# A helical minibinder against an Hpt domain

A phenylalanine flanked by a leucine and a glutamate stands out on the helical surface of the target, an Hpt domain-containing protein from Paracoccaceae. The sequence used here may be just one domain of that protein, and the binder is a miniprotein of 77 residues.

Target sequence: MADIIAFRSNEVPKLNYDEIHILLSELGTQQGLRVFERVLFEVSDKLCQLEMAIYEKDMQNARRIAGSLKTLCPQVGLDSVCGVACQLIEVIDSGDLAIMPVICQRMVCLGEASLFQLAELPRVLADQ

Starting binder: MTKKEYKKIKKKMKKIFEKYKDENEEATEEVLEEFFGDEDEEDLDEEELSAIIFLALTALVQIFGMSFRELYRLLMQ

The predicted pose of the binder on its target:
């Protein structure tokens, strides 16, 4: 029972470090950090907008926001956020709105955890 | 990030550090000195300014335990 709840409390998304290393090899470390700074702000903004859209029951806007995250996140190795964004779009399209609060909560939690891991990149990259 | 954006965000970040400094005054003073103690910002390019903000954001989150959504709302208002 407690182990099953781990998806929310203990689940820590993993960055796709292969994708991050490819990005850094193409851009260099300084330009890569600039990209990560922009992603940190953009994902934070989208998560705030998503919470508002769900609260207002504006599913068209919620779907548009999730689509933006689905496109952005894989480019910088945030695969877990992309996966949940796809799930949220499927829930919206199926009309199964009863589970929307649960999916939105999962999106926010994984998004925050992913941003926290992204914020640790300077330390992780220094250990290479 | 442009110099105009950097200065606006830096000012707001300093305000956040000041508001919560009693929670960890020593760490707050170290971060402000390390990232915002050098005012020779006119020589930095946009990549360097972004790096400073990114590192200062990581320190802010770790020192005060804010969510990134909460931080974003404070910085972009």
């Amino acid at each position: 029972m407690a182990d099953i709840i781990a998806f929310r409390s203990n689940e820590v998304p993993k960055l796709n470090y292969d994708e991050i290393h490819i990005l850094l090899s193409e851009l260099g470390t300084q330009q890569g950090l600039r990209v990560f700074e922009r992603v940190l702000f953009e994902v934070s903004d989208k998560l705030c907008q998503l919470e508002m859209a769900i609260y207002e029951k504006d599913m068209q806007n919620a779907r548009r926001i999730a689509g933006s995250l689905k496109t952005l996140c894989p480019q910088v190795g945030l695969d877990s956020v992309c996966g949940v964004a796809c799930q949220l779009i499927e829930v919206i399209d199926s009309g199964d709105l009863a589970i929307m609060p649960v999916i939105c909560q999962r999106m926010v939690c994984l998004g925050e955890a992913s941003l926290f891991q992204l914020a640790e990149l300077p330390r992780v990259l220094a250990d290479q | 990030m442009t110099k105009k954006e950097y200065k606006k965000i830096k000012k707001k970040m300093k305000k956040i550090f000041e508001k919560y400094k009693d929670e960890n005054e020593e760490a707050t003073e170290e971060v402000l000195e390390e990232f915002f103690g050098d005012e020779d910002e006119e020589d930095l390019d946009e990549e360097e300014l972004s790096a400073i903000i990114f590192l200062a954001l990581t320190a802010l989150v770790q020192i005060f335990g804010m969510s990134f959504r909460e931080l974003y709302r404070l910085l972009m208002q």

Every structure here is computed, and every effect comes from comparing predicted interfaces, with nothing measured. Each round makes one change to the incumbent, the best design so far. At the outset the incumbent is the starting binder, which the prediction cannot place on the target with confidence.

## Helices 3 and 1

Round 1 is Thr58Ile, and with it applied, binding to the target is presumably reduced. The change, in the binder's helix 3, replaces a hydroxyl with a larger, purely hydrocarbon branch. Neither version has a dependable placement on the target, so there are no contacts to explain the loss. Thr58 stays.

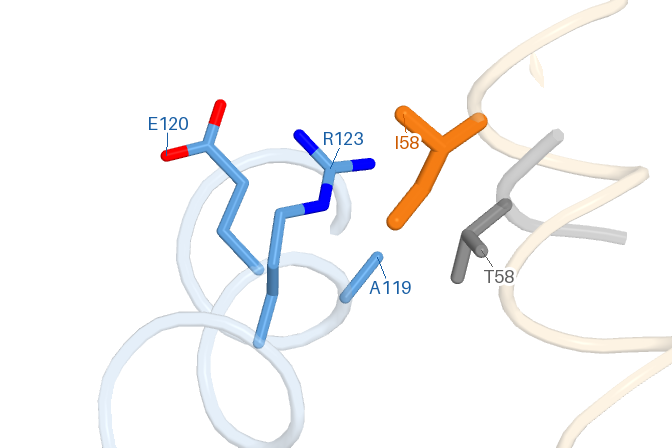
Thr58Ile with target Ala119, Glu120 and Arg123; in the close-ups the old side chain is gray, the new one orange and the target's residues blue. Throughout, dashed lines are the polar contacts of just the one model drawn; the description keeps to bonds found in a majority of the models.

Introduce Val61Leu in round 2 and what you get is a predicted decline in binding. This position lies about one turn further along helix 3, and leucine extends it by a carbon. The binding mode is uncertain both before and after, which leaves the cause open. The starting binder remains the incumbent.

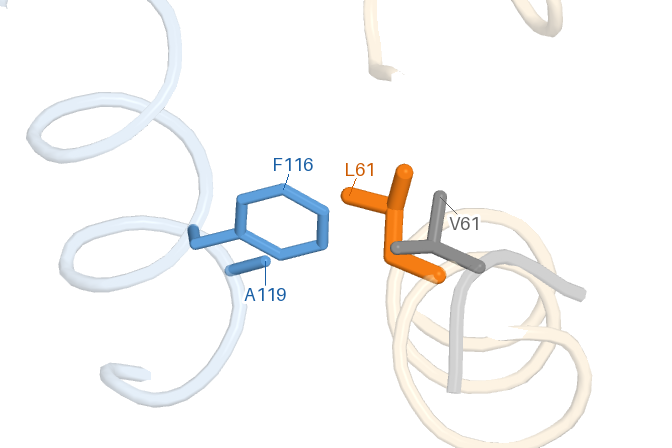
Val61Leu with target Phe116 and Ala119.

Predicted binding, given Tyr6Arg in round 3, rises sharply. With tyrosine at this helix 1 position, the binder has no reliable pose. With arginine it settles onto the target, and the new side chain lies against target Arg34 and Glu37, forming a salt bridge with Glu37.

Arginine offers a long, flexible stem and a positive tip that can pair with a carboxylate, which tyrosine cannot match. The likely reading is that this pairing helps fix the binder's orientation and outweighs the like charge of nearby Arg34. Since a whole interface comes into focus at once, the salt bridge may be only part of the gain. Tyr6Arg is carried forward.

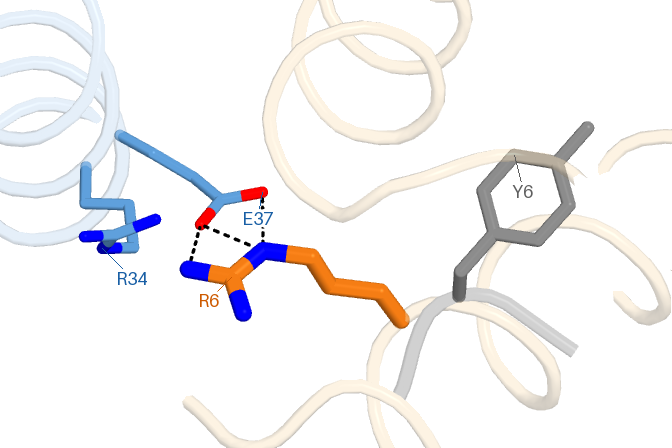
Tyr6Arg with target Arg34 and Glu37, the old binder laid onto the new pose.

## The acidic loop and helices 3 and 4

With Glu42Asp applied in round 4, binding is presumably enhanced. The binder's residue 42 sits in the acidic loop ahead of helix 3, and the change keeps its negative charge while shortening the side chain. Neither residue holds a steady contact with the target, so the interface does not explain the gain. Aspartate is often comfortable in turns, and an effect on loop shape is one possibility. The incumbent now carries Tyr6Arg/Glu42Asp.

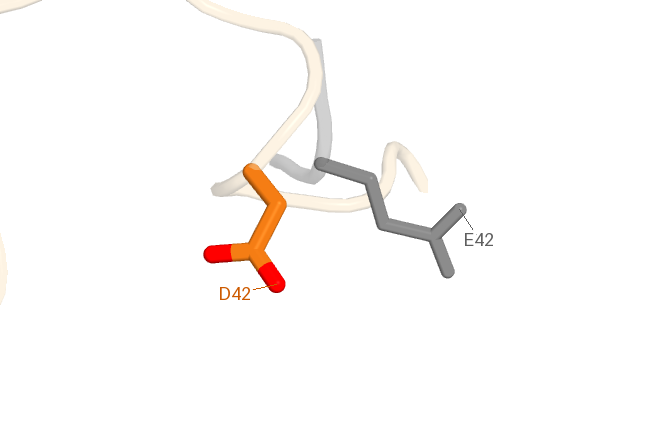
Glu42Asp, with no target residue close enough to be drawn.

Round 5 brings in Ile63Gln, and the result is a modelled decline in binding. A branched hydrophobic side chain in helix 3 gives way to a polar amide, and neither engages the target consistently. Isoleucine may support the binder's own packing, though the target contacts cannot tell us that. Ile63 is kept.

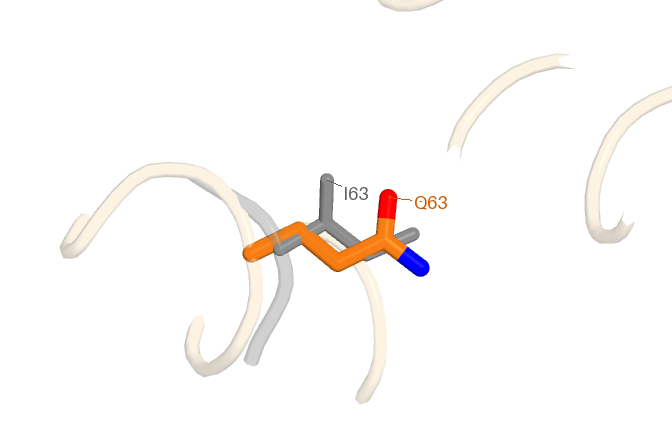
Ile63Gln, with no target residue near enough to show.

Given Tyr72Met in round 6, expected binding drops steeply. In the incumbent, Tyr72 on helix 4 rests against target Phe41, Ser44 and Asp45. With methionine there, the complex can no longer be modelled with confidence.

This patch combines an aromatic ring with polar side chains, and tyrosine has a matching mix of a flat ring and a hydroxyl. Methionine is flexible and has neither feature, so it probably cannot cover the same surface. Tyr72 remains.

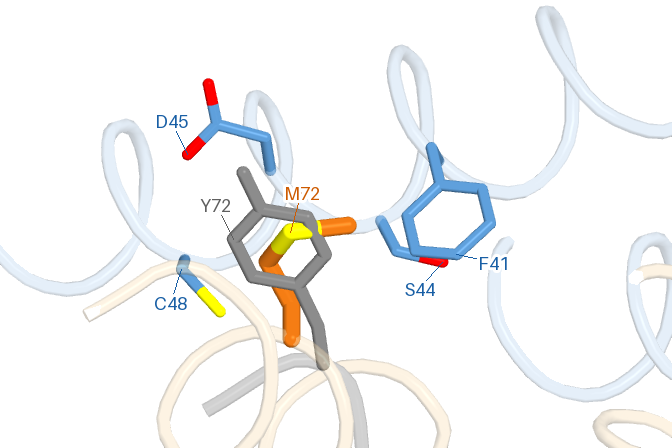
Tyr72Met with target Phe41, Ser44, Asp45 and Cys48.

With Ile53Met applied in round 7, binding is presumably weakened. The binder's Ile53, in helix 3, leans on target Phe41, and methionine does so too. Further along the helix, however, binder Thr58 loses its contact with target Glu120.

Keeping a hydrophobic contact is therefore not enough here. The longer, unbranched side chain may seat the helix a little differently against Phe41, with the cost appearing more than a turn away. The incumbent keeps Ile53.

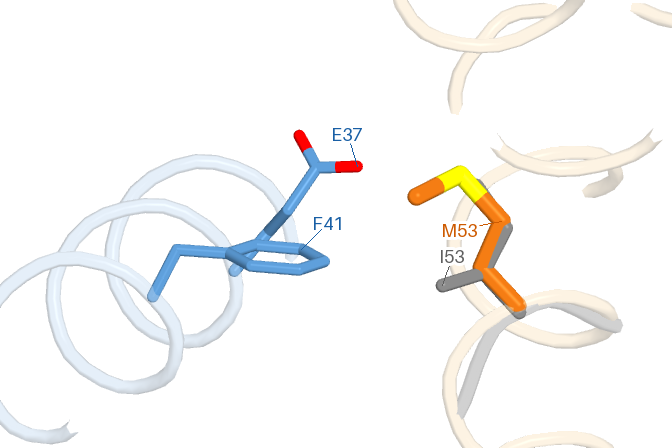
Ile53Met with target Glu37 and Phe41.

Introduce Thr58Ile again in round 8, now on the Tyr6Arg/Glu42Asp background, and what you get is a large predicted decline in binding. This time the old contacts are visible: binder Thr58 nestles against target Phe116, Ala119 and Glu120. The isoleucine variant has no trustworthy pose.

Threonine is compact and partly polar, which plausibly suits a spot bordered by both hydrophobic side chains and a carboxylate. Isoleucine adds bulk and removes the hydroxyl, and either could be the problem. The change is unfavorable on both backgrounds, and Thr58 stays.

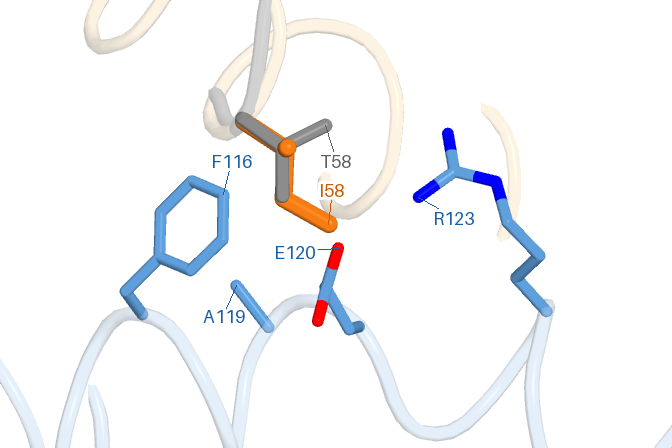
Thr58Ile with target Phe116, Ala119, Glu120 and Arg123, the variant laid onto the earlier design's pose.

## Helix 4, its approach loop and helix 1

Computed binding, given Met66Trp in round 9, falls a long way. The binder's residue 66 lies in the loop between helices 3 and 4, and it makes no lasting target contact as either methionine or tryptophan. The differences appear elsewhere. Binder Ser50, Ala51 and Ile53 gain contacts with target Arg34, Leu33 and Glu37, respectively. Meanwhile binder Met1 leaves target Glu37, binder Leu55 leaves Arg123, and binder Thr58 leaves Phe116.

The pattern suggests that the bulky indole shifts how helix 3 lies across the site, and that the new contacts do not make up for the disturbance. Met66 is retained.

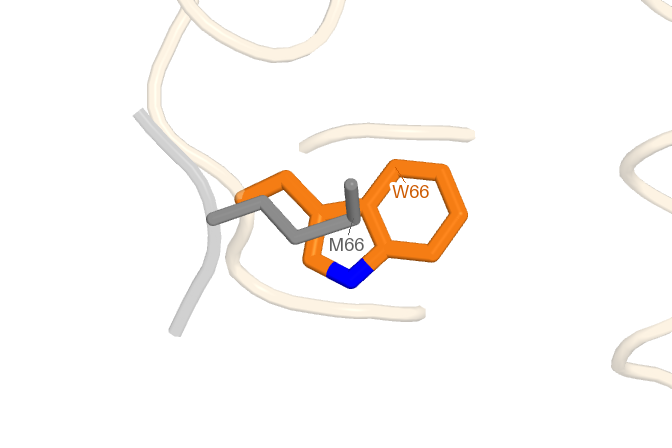
Met66Trp, with no target residue within drawing range.

With Glu23Lys applied in round 10, binding is presumably maintained at about the same level. This reverses a charge in the binder's helix 1, but neither side chain has a persistent partner on the target. Compared with the arginine at position 6, it suggests that positive charge helps according to where it is placed. The change is not adopted.

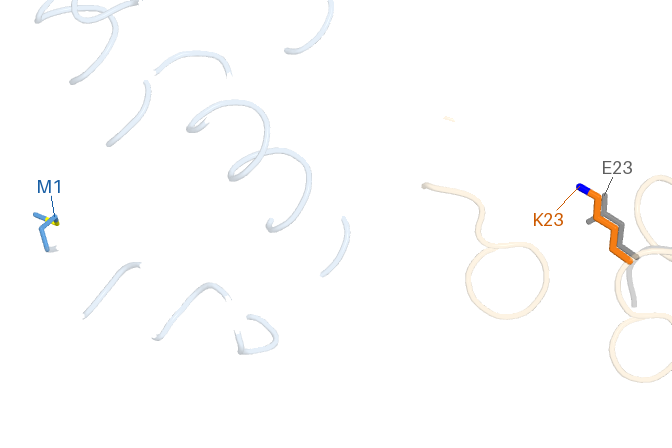
Glu23Lys with target Met1.

Put in Gly65Phe for round 11 and the prediction is a severe decline in binding. Binder Gly65, in the loop leading to helix 4, has no steady target contact, yet with phenylalanine in its place the pose becomes uncertain.

No lost side-chain contact accounts for this. Glycine can take backbone angles that strain other residues, and it needs very little room, so a phenyl ring could distort the turn or crowd the target. Along with Met66Trp, this argues against large aromatics in this loop. Gly65 stays.

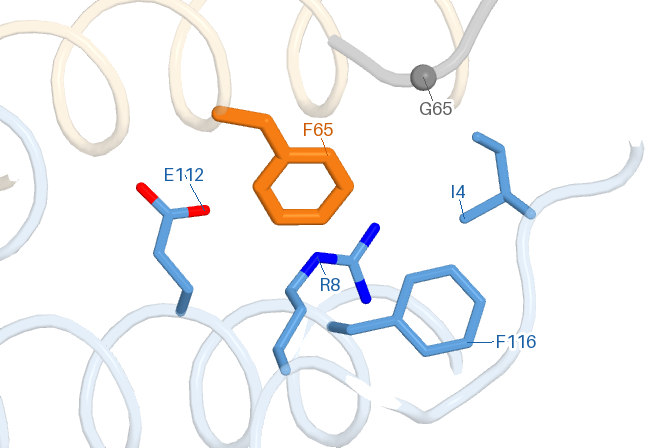
Gly65Phe with target Ile4, Arg8, Glu112 and Phe116, the variant laid onto the earlier design's pose.

Predicted binding, given Tyr72Trp in round 12, drops heavily. The tyrosine's packing against target Phe41, Ser44 and Asp45 gives way to a complex with no dependable arrangement.

Tryptophan keeps an aromatic surface, but it is wider and puts its polar group in a different place. Since both the flexible methionine and the larger tryptophan fare badly, the patch seems to select for tyrosine's particular shape, and perhaps its hydroxyl. These variants do not separate the two. The incumbent keeps Tyr72.

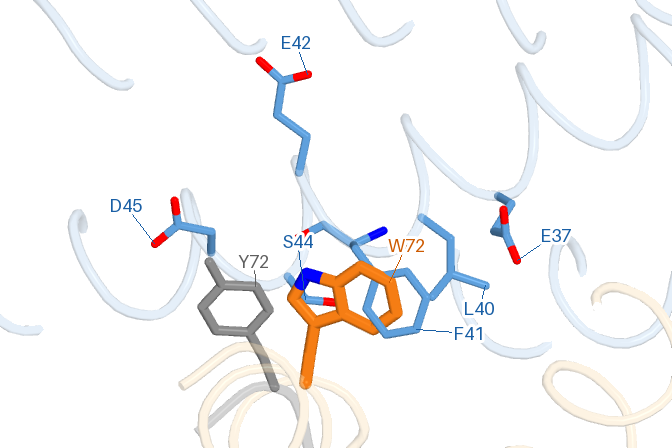
Tyr72Trp with target Glu37, Leu40, Phe41, Glu42, Ser44 and Asp45, the variant laid onto the earlier design's pose.

With Phe68Gln applied in round 13, binding is presumably much reduced. Binder Phe68, on helix 4, fits among target Leu40, Glu112, Leu115, Phe116 and Ala119, and there is also a backbone hydrogen bond between it and Glu112. With glutamine, the binder cannot be confidently positioned.

The ring spans a mostly hydrophobic surface shared by separate target helices. Glutamine could in principle keep a backbone bond, but its slimmer, polar side chain is a poor filler for such a space. Loss of that nonpolar packing is the likely cause, and Phe68 remains.

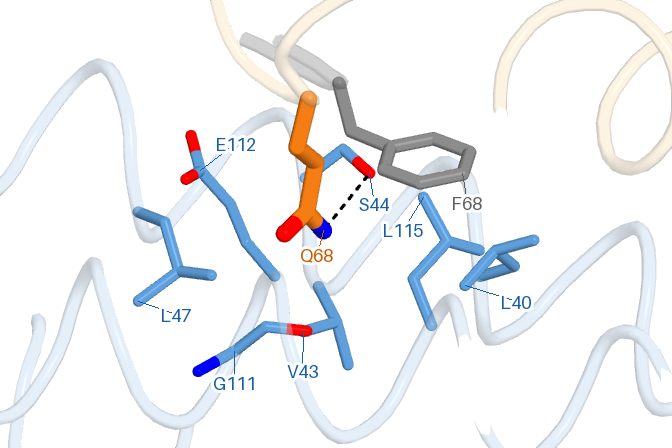
Phe68Gln with target Leu40, Val43, Ser44, Leu47, Gly111, Glu112 and Leu115.

## The middle of helix 3 and the loop before it

Introduce Leu55Gly in round 14 and what you get is a predicted improvement in binding. Binder Leu55, in helix 3, lies against target Arg123, while glycine makes no stable contact at all. Binder Glu47 also parts from target Gln30, and binder Phe54 from target Leu33.

The listed contacts are all losses, so they do not explain the gain, and glycine usually makes a helix less stable. One possibility is that leucine sits awkwardly against the charged arginine, and that removing it lets the helix settle more comfortably. Leu55Gly joins the incumbent.

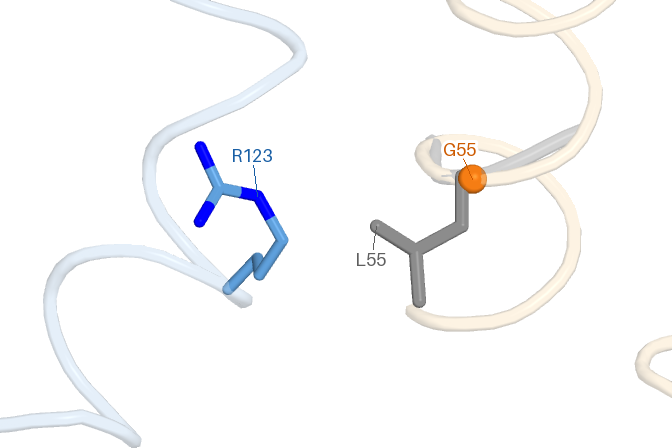
Leu55Gly with target Arg123.

Modelled binding, given Leu57Ala in round 15, drops substantially. Binder Leu57 reaches from helix 3 to target Leu40, and alanine no longer holds that contact. Binder Ile9 picks up a contact with target Phe41, without rescuing the design.

Alanine suits a helix well, so the probable cost is a gap left in the hydrophobic center of the interface. The contrast with position 55 is useful: trimming a leucine that meets a charged residue helps in the prediction, while trimming one that meets another leucine hurts. Leu57 is kept.

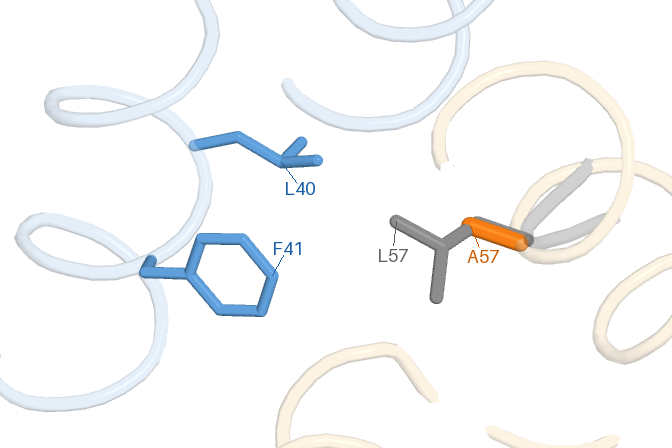
Leu57Ala with target Leu40 and Phe41.

With Asp43Glu applied in round 16, binding presumably stays much as it was. The change lengthens an acidic side chain in the binder's loop, and neither form makes regular contact with the target. Position 43 appears indifferent to this exchange, although its neighbor at 42 responds to the reverse one. The incumbent is unchanged.

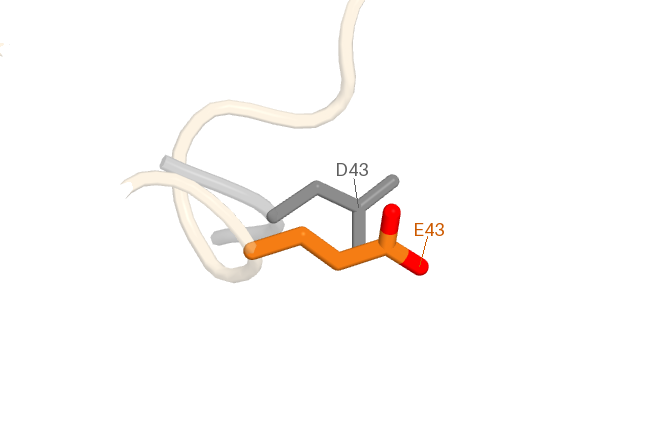
Asp43Glu, with no target residue close enough to appear.

## The assembled interface

The best design overall is Tyr6Arg/Glu42Asp/Leu55Gly. Its predicted binding is far better than that of the starting binder, and its interface is modelled with confidence.

Final binder: MTKKERKKIKKKMKKIFEKYKDENEEATEEVLEEFFGDEDEDDLDEEELSAIIFGALTALVQIFGMSFRELYRLLMQ

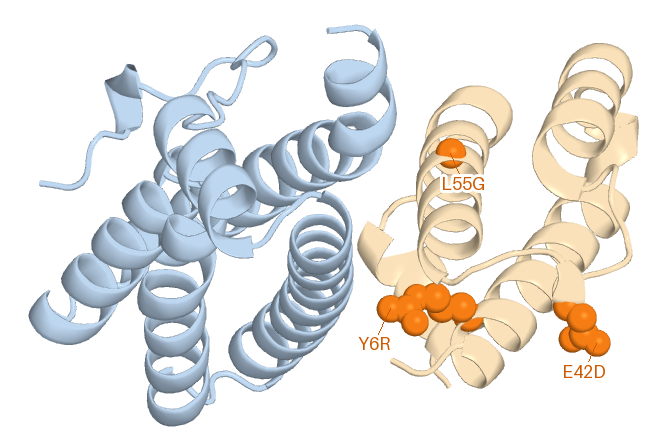
The whole final complex, with the target in pale blue, the binder in pale orange and the side chains that differ from the start as orange spheres.

## What this target wants from a binder

The predictions favor a closely fitted hydrophobic center over target Leu40, Phe41 and Phe116. On the binder, that means an aromatic ring at 68, a full-sized aliphatic side chain at 57, isoleucine over methionine at 53, tyrosine at 72 and a compact threonine at 58. In the final model, binder Val61 and Gln62 also cover Phe116, and binder Met1 and Met76 meet Phe41. Binder Phe54, which no round varies, spreads across target Phe36, Glu37, Leu40, Ala119 and Pro122.

Around that center, the predictions favor paired charges. The strongest evidence is for binder Arg6 against target Glu37, which also takes a hydrogen bond from binder Ser50. The model further shows salt bridges from binder Arg69 to target Glu51 and Glu112, from binder Arg73 to Glu51, and from binder Glu46 to target Arg34, though none of these is tested by a change.

Glycine is preferred to leucine at binder position 55, and aspartate to glutamate at 42, for reasons the contacts leave open. The predictions argue against large aromatics at 65 and 66, glutamine at 63 or 68, methionine or tryptophan at 72, isoleucine at 58, and cutting back the side chain at 57.